# Antibody Fv swaps against a bacterial DUF1937 domain-containing protein

Target, a bacterial DUF1937 domain-containing protein: MESITLGGVTVVMANRTYVYVAGPYMGQKRLHDFRDYEEIDRNISRAREAAAFLANSNVPYFCPHLNSAHFEVITPNVKPEYWYQMDIELLKPASAILLLGGWEDSKGTLKEIEVARELHIPVFYPEERDELVEWWKEGFF

Starting Fv: VH: EVQLVESGGVLVKPGGSLKLSCAASGFNFGNFRMSWVRQTPEKRLEWVATIKRDGSGKYYTDDVKGRFTVSRDNARNNLFLQMSHLRSEDTGIYYCSRFNIATSQLFWGRGTTLTVSS VL: DIQMTQSPTSLSVSVGETVTITCRISENSYYRLAWYQQKEGKSPQLLVYAYDYLEDGVPSRFSGSGSGTQYSLKINSLQSEDFGNYYCQHQKRYLVTFGGGTKVEIK

Predicted structure:
């Protein structure tokens, strides 16, 4: 039985890692062959709010949106498969996945859900984040 | 080995009161949300009550609100259901259940039989 | 309030037949549906959780399927030990809902 202290709260860690935050990033703008950076920024903000909720609850997280926010503009020659492959490798050891609003329409997120189910990683929907925190405190029993 | 053992079910007259107990073992009881589920003589399963791991939240089916109180003693690994103003429709087998939040599945105890009859 | 309709309410079948039990939920369950088997005089026992994950020790002739508002439990080549009552279960927050049950009995 392992334990860690997060913000003065001791958490019992039974081989736990972190919550993977998943949701839309690029938006659905295709009308002018331009990325809709307002929608991208809204998606990053939604992800940040969810990550902050987890942090305030002393739940470790990894959030791809925050790791590589706006990198599509500063890494123009990186293919989308690089990001997908990296994110999947970081999903595999996760203890749970927390979905963001709009997940139903995100092909990338749907693929992540598919991987999570194959690996029996619990999936928590956007309206279930309080349940996720309660479950985390139970220590996966 | 995980075990949930209910006790206290008896024959009670309508209007009576009774406290059911559930002894838990084989897991860290204080870390789990717990529930009471009853089975009617017609074999229907009805959720009765849920209590958060620290006792801070208690939730009831509408039928029992104001009459039943769920409680827990984490130091002794016990779950309780205090019942009052019992009715004939409260007759059934009462199961103590451990709830898995991630999957919404229940682990069921052995059950204790309550009969409310004149 | 969540309504769950389980059908059929009873089945009379022979050993070796394939059985399908259906559970309809009044709203999207987000794949949080479980199936239980209860034999006479016993507590319900988990068969399937997260709609299609087979519990350890449950024979592979049992399978779950479904999506959204409709889910099914299938028993391929039913065996004599499979007679009993079957229930679906869903939970939304702290509210737990059960189907009305299906009695599977020998023809």
């Amino acid at each position: 039985m392992e334990s860690i202290t997060l913000g003065g709260v001791t958490v019992v860690m039974a081989n736990r890692t972190y919550v993977y935050v998943a949701g839309p990033y690029m938006g659905q703008k295709r009308l002018h062959d331009f990325r809709d950076y307002e929608e991208i920024d809204r998606n990053i903000s939604r992800a940040r709010e969810a990550a902050a909720f987890l942090a305030n609850s002393n739940v470790p997280y990894f959030c791809p949106h925050l790791n590589s926010a706006h990198f599509e503009v500063i890494t123009p020659n990186v293919k989308p498969e690089y990001w997908y492959q990296m994110d999947i490798e970081l999903l595999k050891p996760a203890s749970a996945i927390l979905l963001l609003g709009g997940w139903e329409d995100s092909k990338g997120t749907l693929k992540e859900i598919e991987v999570a189910r194959e690996l029996h990683i619990p999936v928590f929907y956007p309206e279930e984040r309080d349940e996720l925190v309660e479950w985390w405190k139970e220590g996966f029993f | 080995e995980v075990q949930l053992v209910e006790s206290g079910g008896v024959l009670v007259k309508p209007g009576g009161s009774l406290k059911l107990s559930c002894a838990a073992s084989g897991f860290n009881f204080g870390n789990f949300r717990m529930s009471w589920v009853r089975q009617t003589p017609e074999k229907r399963l009805e959720w009765v009550a849920t209590i958060k791991r620290d006792g801070s939240g208690k939730y009831y089916t509408d039928d029992v609100k104001g009459r039943f109180t769920v409680s827990r003693d984490n130091a002794r690994n016990n779950l309780f259901l205090q019942m009052s103003h019992l009715r004939s429709e409260d007759t059934g087998i009462y199961y103590c259940s451990r709830f898995n939040i991630a999957t919404s599945q229940l682990f069921w105890g052995r059950g204790t039989t309550l009969t409310v009859s004149s | 309030d969540i309504q769950m309709t389980q059908s059929p309410t009873s089945l009379s079948v022979s050993v070796g037949e394939t059985v399908t039990i259906t559970c309809r939920i009044s709203e999207n369950s987000y794949y949080r549906l479980a199936w239980y088997q209860q034999k006479e005089g016993k507590s319900p026992q988990l068969l399937v959780y997260a709609y299609d994950y087979l519990e350890d020790g449950v024979p592979s002739r049992f399978s779950g399927s479904g999506s959204g508002t409709q889910y099914s439990l299938k028993i391929n080549s039913l065996q004599s030990e499979d007679f009993g009552n079957y229930y679906c279960q869903h939970q939304k927050r702290y509210l737990v809902t059960f189907g009305g049950g299906t009695k599977v009995e020998i023809k």

Binder residues carry H: or L: for the heavy or light chain, numbered sequentially along each, and unprefixed residues belong to the target. All structures and effects on binding were computed, and none was measured.

The site combined helical Arg117 and His120 on the next loop, a loop running from Pro122 to Glu128, and a helix bearing Glu131, Glu134, Trp135, Lys137 and Glu138. At the start, CDR-L2 surrounded Arg117, while L:Arg32, L:Arg93 and H:Arg33 formed salt bridges with Glu128, Glu131 and Glu134, respectively. In CDR-H3, H:Ile101 and H:Ala102 rested against Trp135, the alanine also reaching Pro122 and Phe124.

## Round 1: H:Phe32Arg + L:Tyr94Ile

With H:Phe32Arg + L:Tyr94Ile, predicted binding was greatly improved. In CDR-H1, a phenylalanine that only grazed Glu138 became an arginine that formed a salt bridge with it. In CDR-L3, isoleucine gave up the tyrosine's hydrogen bond to Glu134. Elsewhere, L:Tyr31 gained contact with Tyr125, and H:Arg53 lost its hydrogen bond to the Lys137 backbone. The new charge pair was a plausible cause, though it was not isolated. Both swaps were carried forward.

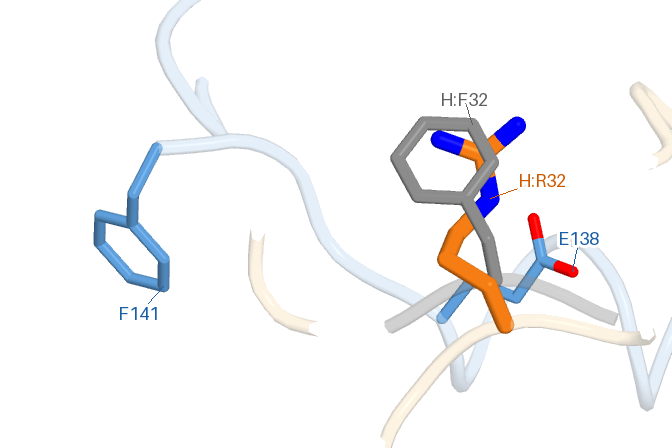
H:Phe32Arg near Glu138 and Phe141, with the old side chain gray, the new one orange and target residues blue. These views use one predicted model apiece and draw its polar contacts as dashes; the text goes by what most predictions agree on, which may be fewer bonds.

## Round 2: H:Asn31Asp + L:Arg32Leu

H:Asn31Asp + L:Arg32Leu was computed to be strongly unfavorable, and the variant could not be placed reliably on the target. H:Asn31 had hydrogen-bonded to the Glu138 backbone, where aspartate risked repulsion. L:Arg32, in CDR-L1, had bound Glu128 and the Val123 backbone, which a leucine side chain could not do.

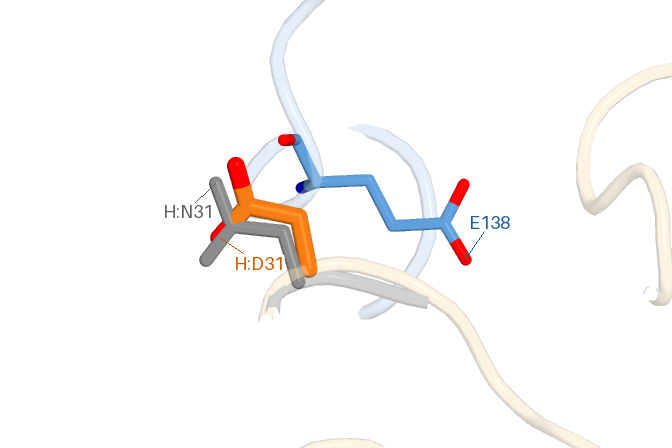
H:Asn31Asp near Glu138, with the variant laid onto the earlier pose.

## Round 3: L:Tyr31Phe + L:Ala50Arg

L:Tyr31Phe + L:Ala50Arg underperformed the best design so far in silico. The CDR-L1 tyrosine had leaned against Arg117 and Tyr125, but phenylalanine only brushed them. In CDR-L2, L:Arg50 reached the Val123 backbone but lost the alanine's backbone hydrogen bond to Arg117. A positive charge so close to Arg117 may also have been unwelcome.

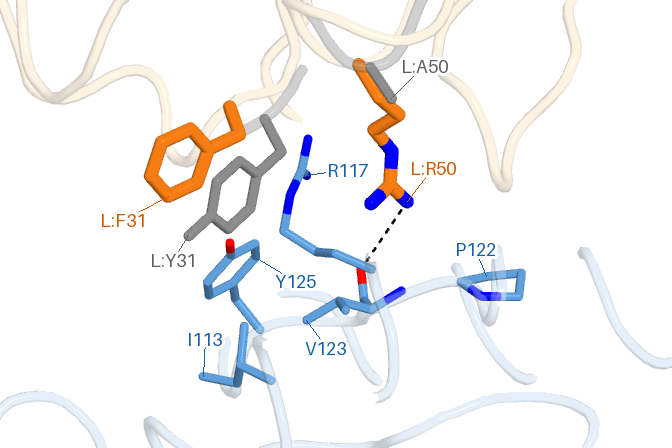
L:Tyr31Phe and L:Ala50Arg near Arg117, Val123 and Tyr125.

## Round 4: H:Asn31Met + L:Tyr53Ile

H:Asn31Met + L:Tyr53Ile was expected to hurt. Methionine stayed against Glu138 without the hydrogen bond to its backbone. L:Tyr53, in CDR-L2, had touched Arg117 and His120 and hydrogen-bonded to the Arg117 backbone, whereas isoleucine kept only His120. Either lost polar contact could have mattered.

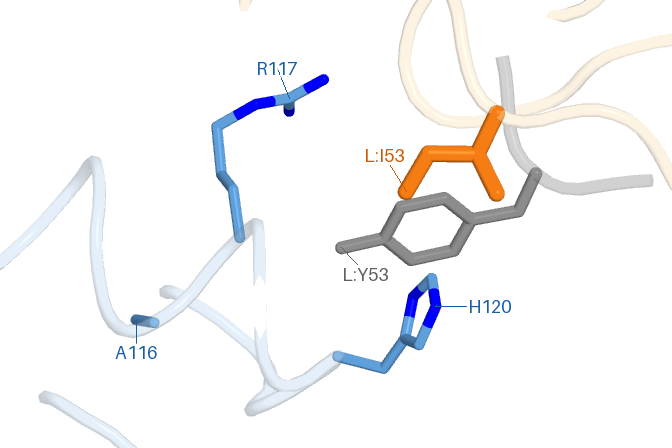
L:Tyr53Ile near Ala116, Arg117 and His120.

## Round 5: H:Arg53Ile + L:Arg32Trp

Predicted binding was sharply reduced by H:Arg53Ile + L:Arg32Trp, and no dependable pose emerged. H:Arg53, in CDR-H2, had merely lain against Lys137, while tryptophan removed the charge that paired with Glu128. As in round 2, replacing L:Arg32 coincided with an uncertain pose, suggesting that this arginine was an anchor.

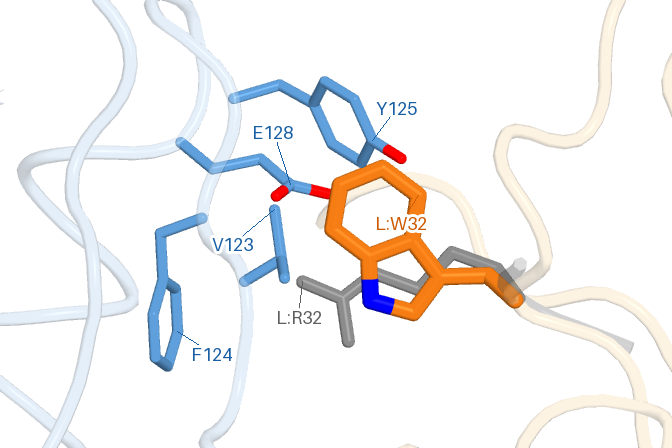
L:Arg32Trp near Val123 and Glu128, with the variant laid onto the earlier pose.

## Round 6: H:Arg32Met + L:Tyr31Leu

H:Arg32Met + L:Tyr31Leu was predicted to be very harmful. Methionine, long but uncharged, lost the salt bridge and scarcely reached Glu138. Leucine stayed against Arg117 but left Tyr125. The result fitted a need for positive charge opposite Glu138, although the leucine may have shared the cost.

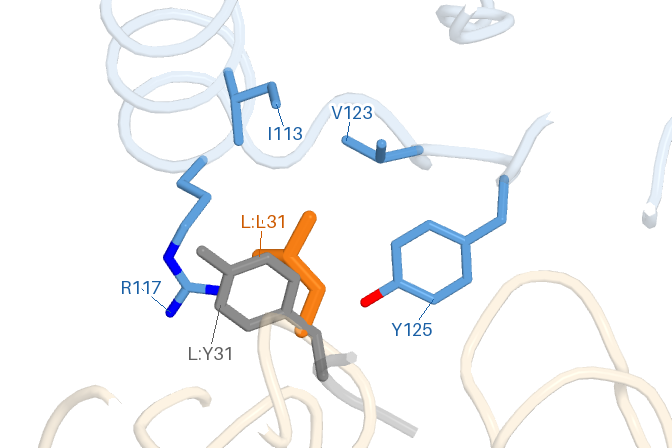
L:Tyr31Leu near Arg117 and Tyr125.

## Round 7: L:Asp52Lys + L:Tyr53Ala

L:Asp52Lys + L:Tyr53Ala was computed to be unfavorable. Reversing the charge broke the salt bridge to Arg117 and left the lysine grazing Glu118, while alanine made no lasting contact. L:Ala50 and L:Tyr51 also let go of Arg117, and L:Tyr31 of Tyr125, suggesting that the CDR-L2 contacts supported one another.

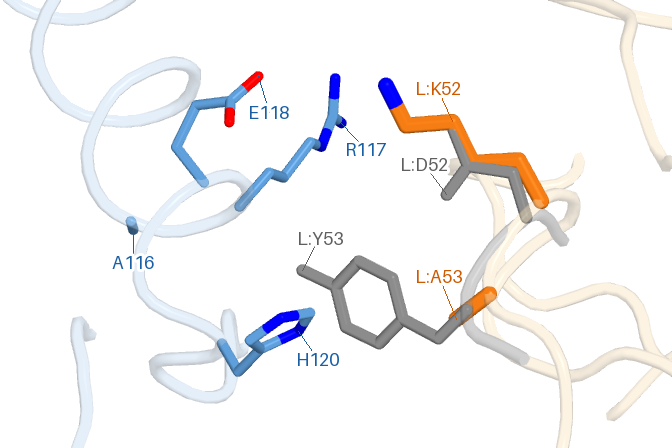
L:Asp52Lys and L:Tyr53Ala near Arg117, Glu118 and His120.

## Round 8: H:Ile101Leu + L:Tyr30Leu

H:Ile101Leu + L:Tyr30Leu left predicted binding essentially unchanged, though the pose shifted. Like isoleucine, H:Leu101 sat against Glu131, Glu134 and Trp135. In CDR-L1, L:Leu30 kept the tyrosine's contacts with Trp103 and Tyr125 and added Leu99 and Val123. New contacts, including a salt bridge from H:Arg33 to Glu131, seemed to offset lost hydrogen bonds from L:Arg32 and L:Arg93 to the target backbone. Neither swap was kept.

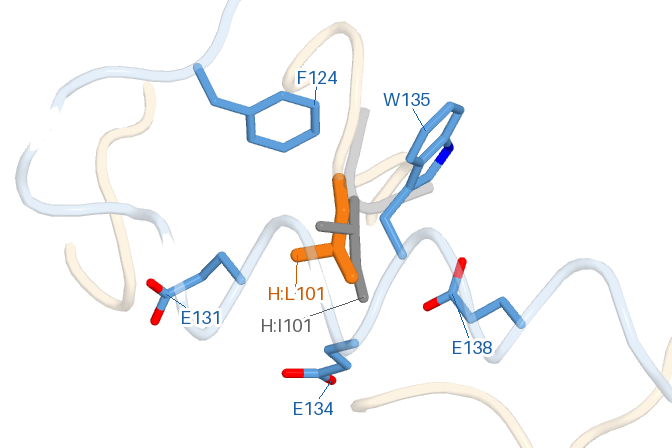
H:Ile101Leu near Glu131, Glu134 and Trp135.

## Round 9: H:Arg32Phe + L:Arg93Asn

H:Arg32Phe + L:Arg93Asn underperformed by a wide margin in silico. The restored phenylalanine touched Glu138 but could not pair with its charge. In CDR-L3, the shorter, neutral asparagine lost the Glu131 salt bridge and the hydrogen bond to the Glu127 backbone. Removing positive charge from both chains probably suited this acidic surface poorly.

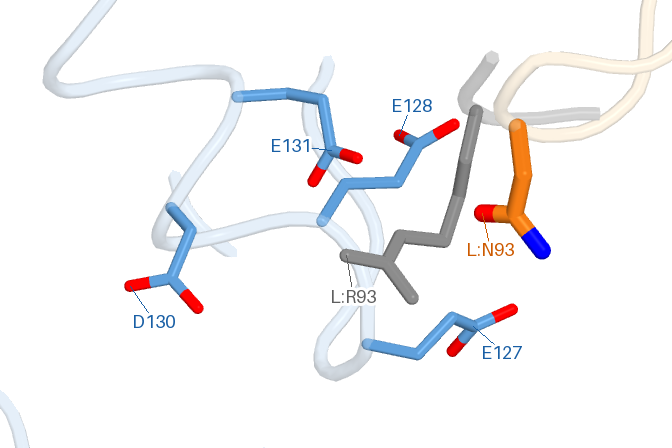
L:Arg93Asn near Glu127, Glu128 and Glu131.

## Round 10: L:Tyr31Asp + L:Gln91Gly

L:Tyr31Asp + L:Gln91Gly was predicted to be helpful. Aspartate traded the tyrosine's packing against Arg117 and Tyr125 for a salt bridge to Arg117, something neither phenylalanine nor leucine could offer. L:Gln91, in CDR-L3, had no persistent target contact, nor did the glycine. Charge pairing was the visible explanation, but an indirect effect of glycine remained possible. Both swaps entered the best design so far.

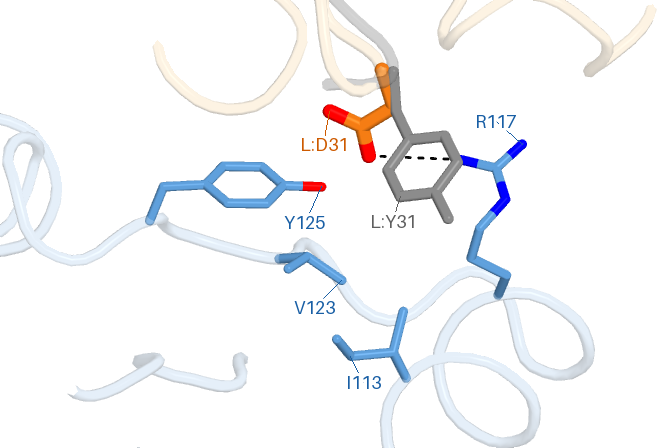
L:Tyr31Asp near Arg117 and Tyr125.

## Round 11: H:Arg53Ser + L:Tyr51Ile

H:Arg53Ser + L:Tyr51Ile was predicted to be harmless but brought no gain, and was not kept. Serine left Lys137 and just brushed Glu134. Isoleucine largely withdrew from Arg117, while L:Asp31 settled against it. The old contacts may have been minor, or the effects may have cancelled.

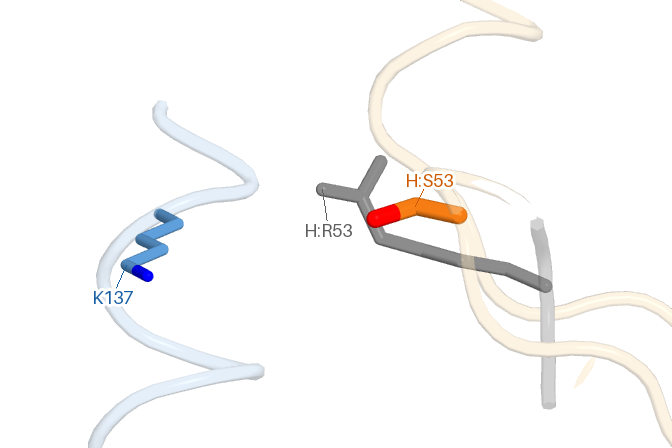
H:Arg53Ser near Lys137.

## Round 12: H:Asn31Leu + L:Arg93Lys

Predicted binding was about the same with H:Asn31Leu + L:Arg93Lys, so neither was adopted. The asparagine by now only skimmed Lys137 and Glu138, and leucine rested against Glu138. Lysine preserved the Glu131 salt bridge and hydrogen-bonded to the Glu127 backbone, suggesting that either long, positive side chain could serve.

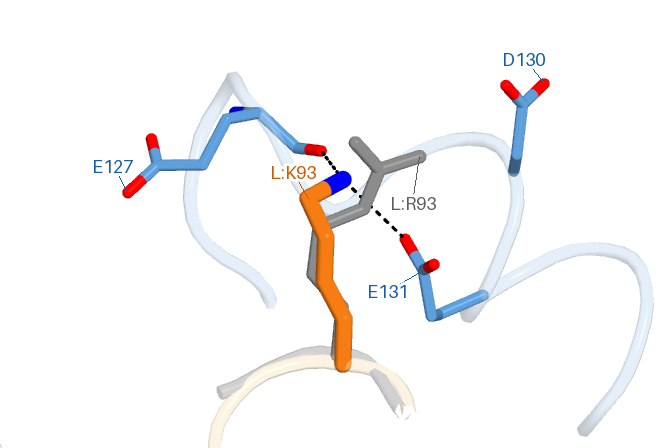
L:Arg93Lys near Glu127 and Glu131.

## Round 13: H:Arg33Tyr + L:Asp31Tyr

H:Arg33Tyr + L:Asp31Tyr was expected to hurt badly. Each swap turned a salt bridge into plain packing, with H:Tyr33 in CDR-H1 against Glu134, and L:Tyr31 against Arg117 and Val123. H:Arg53 also came close to the like-charged Lys137. A new salt bridge from L:Lys92 to Glu127 apparently could not compensate.

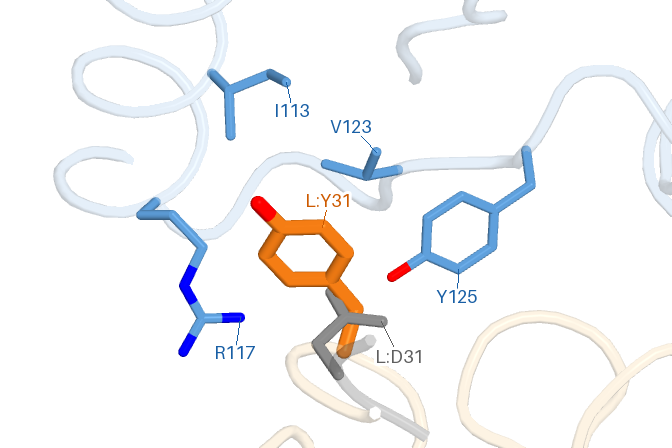
L:Asp31Tyr near Arg117 and Val123.

## Round 14: H:Asn31Asp + L:Asp52Glu

H:Asn31Asp + L:Asp52Glu was computed to be highly unfavorable. The new aspartate pressed a negative charge against Glu138. Glutamate, despite keeping the charge, lost the Arg117 salt bridge, and L:Ala50, L:Tyr51 and L:Tyr53 lost contacts with Arg117 too. Repulsion on the heavy chain and an overlong side chain in CDR-L2 could both have contributed.

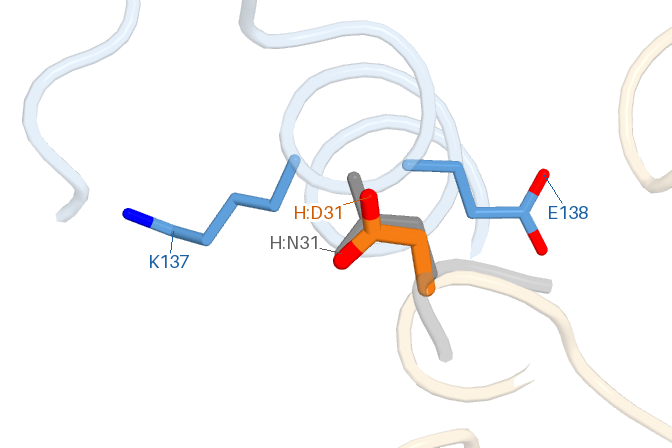
H:Asn31Asp near Lys137 and Glu138.

## Round 15: H:Arg33His + L:Tyr53Phe

Predicted binding was reduced with H:Arg33His + L:Tyr53Phe. Histidine, shorter and mostly neutral, lost the Glu134 salt bridge, although H:Arg53 picked one up there. Phenylalanine stayed against Arg117 and His120 but lacked the hydroxyl to bond with the Arg117 backbone. The cost could not be assigned to either swap alone.

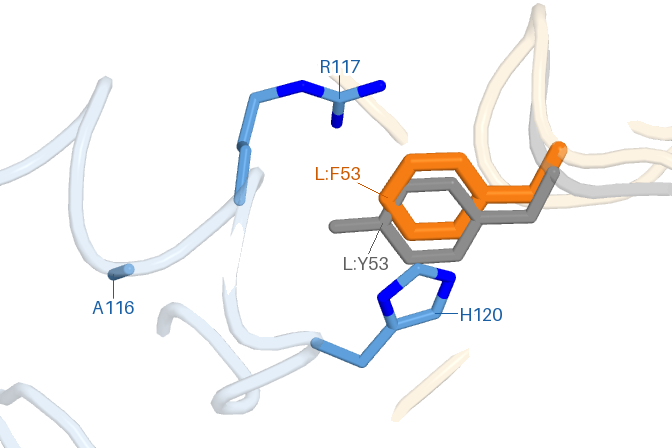
L:Tyr53Phe near Arg117 and His120.

## Round 16: H:Ile101Phe + L:Tyr53Ser

H:Ile101Phe + L:Tyr53Ser underperformed in silico. The phenylalanine left Glu134 and Trp135 for Phe124 and Glu128, while staying on Glu131. The heavy-chain salt bridges reshuffled: H:Arg32 lost Glu138, H:Arg33 traded Glu134 for Glu131 and Glu138, and H:Arg53 took Glu134. Serine lost Arg117 and hardly reached His120. The ring may have been too bulky for its spot, and the serine too short.

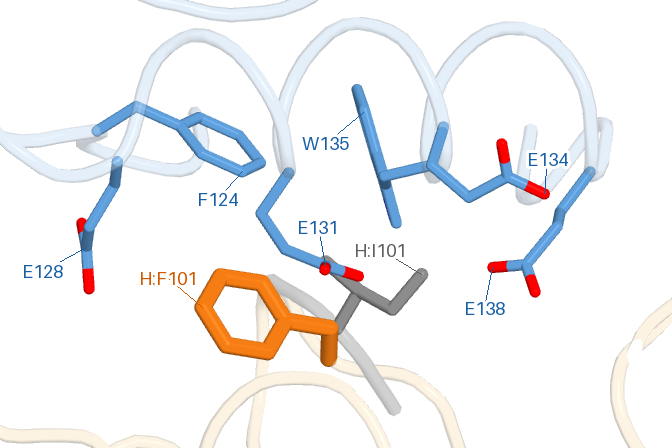
H:Ile101Phe near Phe124, Glu128, Glu131 and Trp135.

## Round 17: H:Arg53Ser + H:Ser104Gly

H:Arg53Ser + H:Ser104Gly outperformed the best design so far in silico, and both swaps were kept. H:Ser53 left Lys137 and, like either residue at H:104 in CDR-H3, made no stable target contact. Meanwhile L:Lys92, in CDR-L3, gained salt bridges to Glu127 and Glu128. Relief of repulsion from Lys137 or a subtle loop adjustment was possible, but the contacts at the swapped positions did not explain the gain. The same serine had accompanied no gain in round 11.

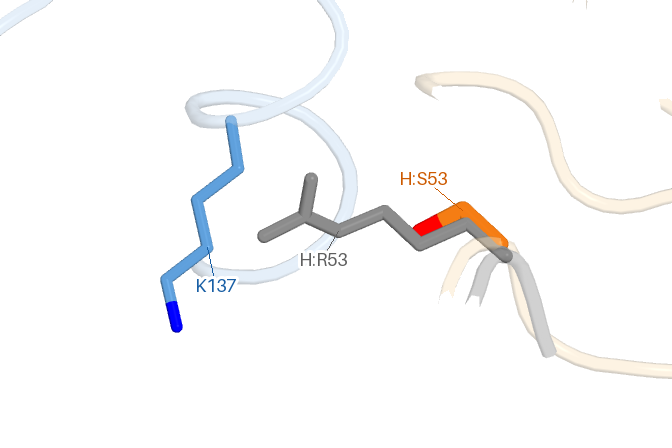
H:Arg53Ser near Lys137.

## The best design overall

The round 17 design carried H:Phe32Arg + H:Arg53Ser + H:Ser104Gly + L:Tyr31Asp + L:Gln91Gly + L:Tyr94Ile. Its predicted binding was far better than at the start, and its interface was modelled with confidence.

Final Fv: VH: EVQLVESGGVLVKPGGSLKLSCAASGFNFGNRRMSWVRQTPEKRLEWVATIKSDGSGKYYTDDVKGRFTVSRDNARNNLFLQMSHLRSEDTGIYYCSRFNIATGQLFWGRGTTLTVSS VL: DIQMTQSPTSLSVSVGETVTITCRISENSYDRLAWYQQKEGKSPQLLVYAYDYLEDGVPSRFSGSGSGTQYSLKINSLQSEDFGNYYCQHGKRILVTFGGGTKVEIK

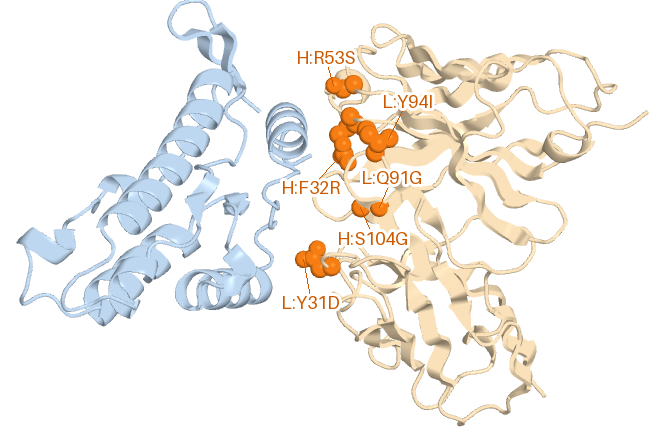
The final complex, with the target pale blue, the binder pale orange and side chains that differ from the start as orange spheres.

## What this target wants from a binder

Because swaps came in pairs, these preferences are inferences. Above all, the predictions favored matching the target's charges. Its acidic stretch suited long, positive side chains: H:Arg32 for Glu138, H:Arg33 for Glu134, L:Arg32 for Glu128 and the Val123 backbone, arginine or lysine at L:93 for Glu131, and L:Lys92 for Glu127 and Glu128.

Around Arg117, they favored aspartate at L:31 and L:52, a small L:Ala50, and L:Tyr53, whose ring and hydroxyl no replacement matched. Between the charged regions, they favored compact nonpolar residues against Trp135, with isoleucine or leucine at H:101 beside H:Ala102. Tyrosine or leucine at L:30 could cover Tyr125.

The predictions argued against neutral replacements for the salt-bridging arginines at H:32, H:33, L:32 and L:93, aspartate at H:31 beside Glu138, positive charge in CDR-L2, glutamate at L:52 and an aromatic ring at H:101.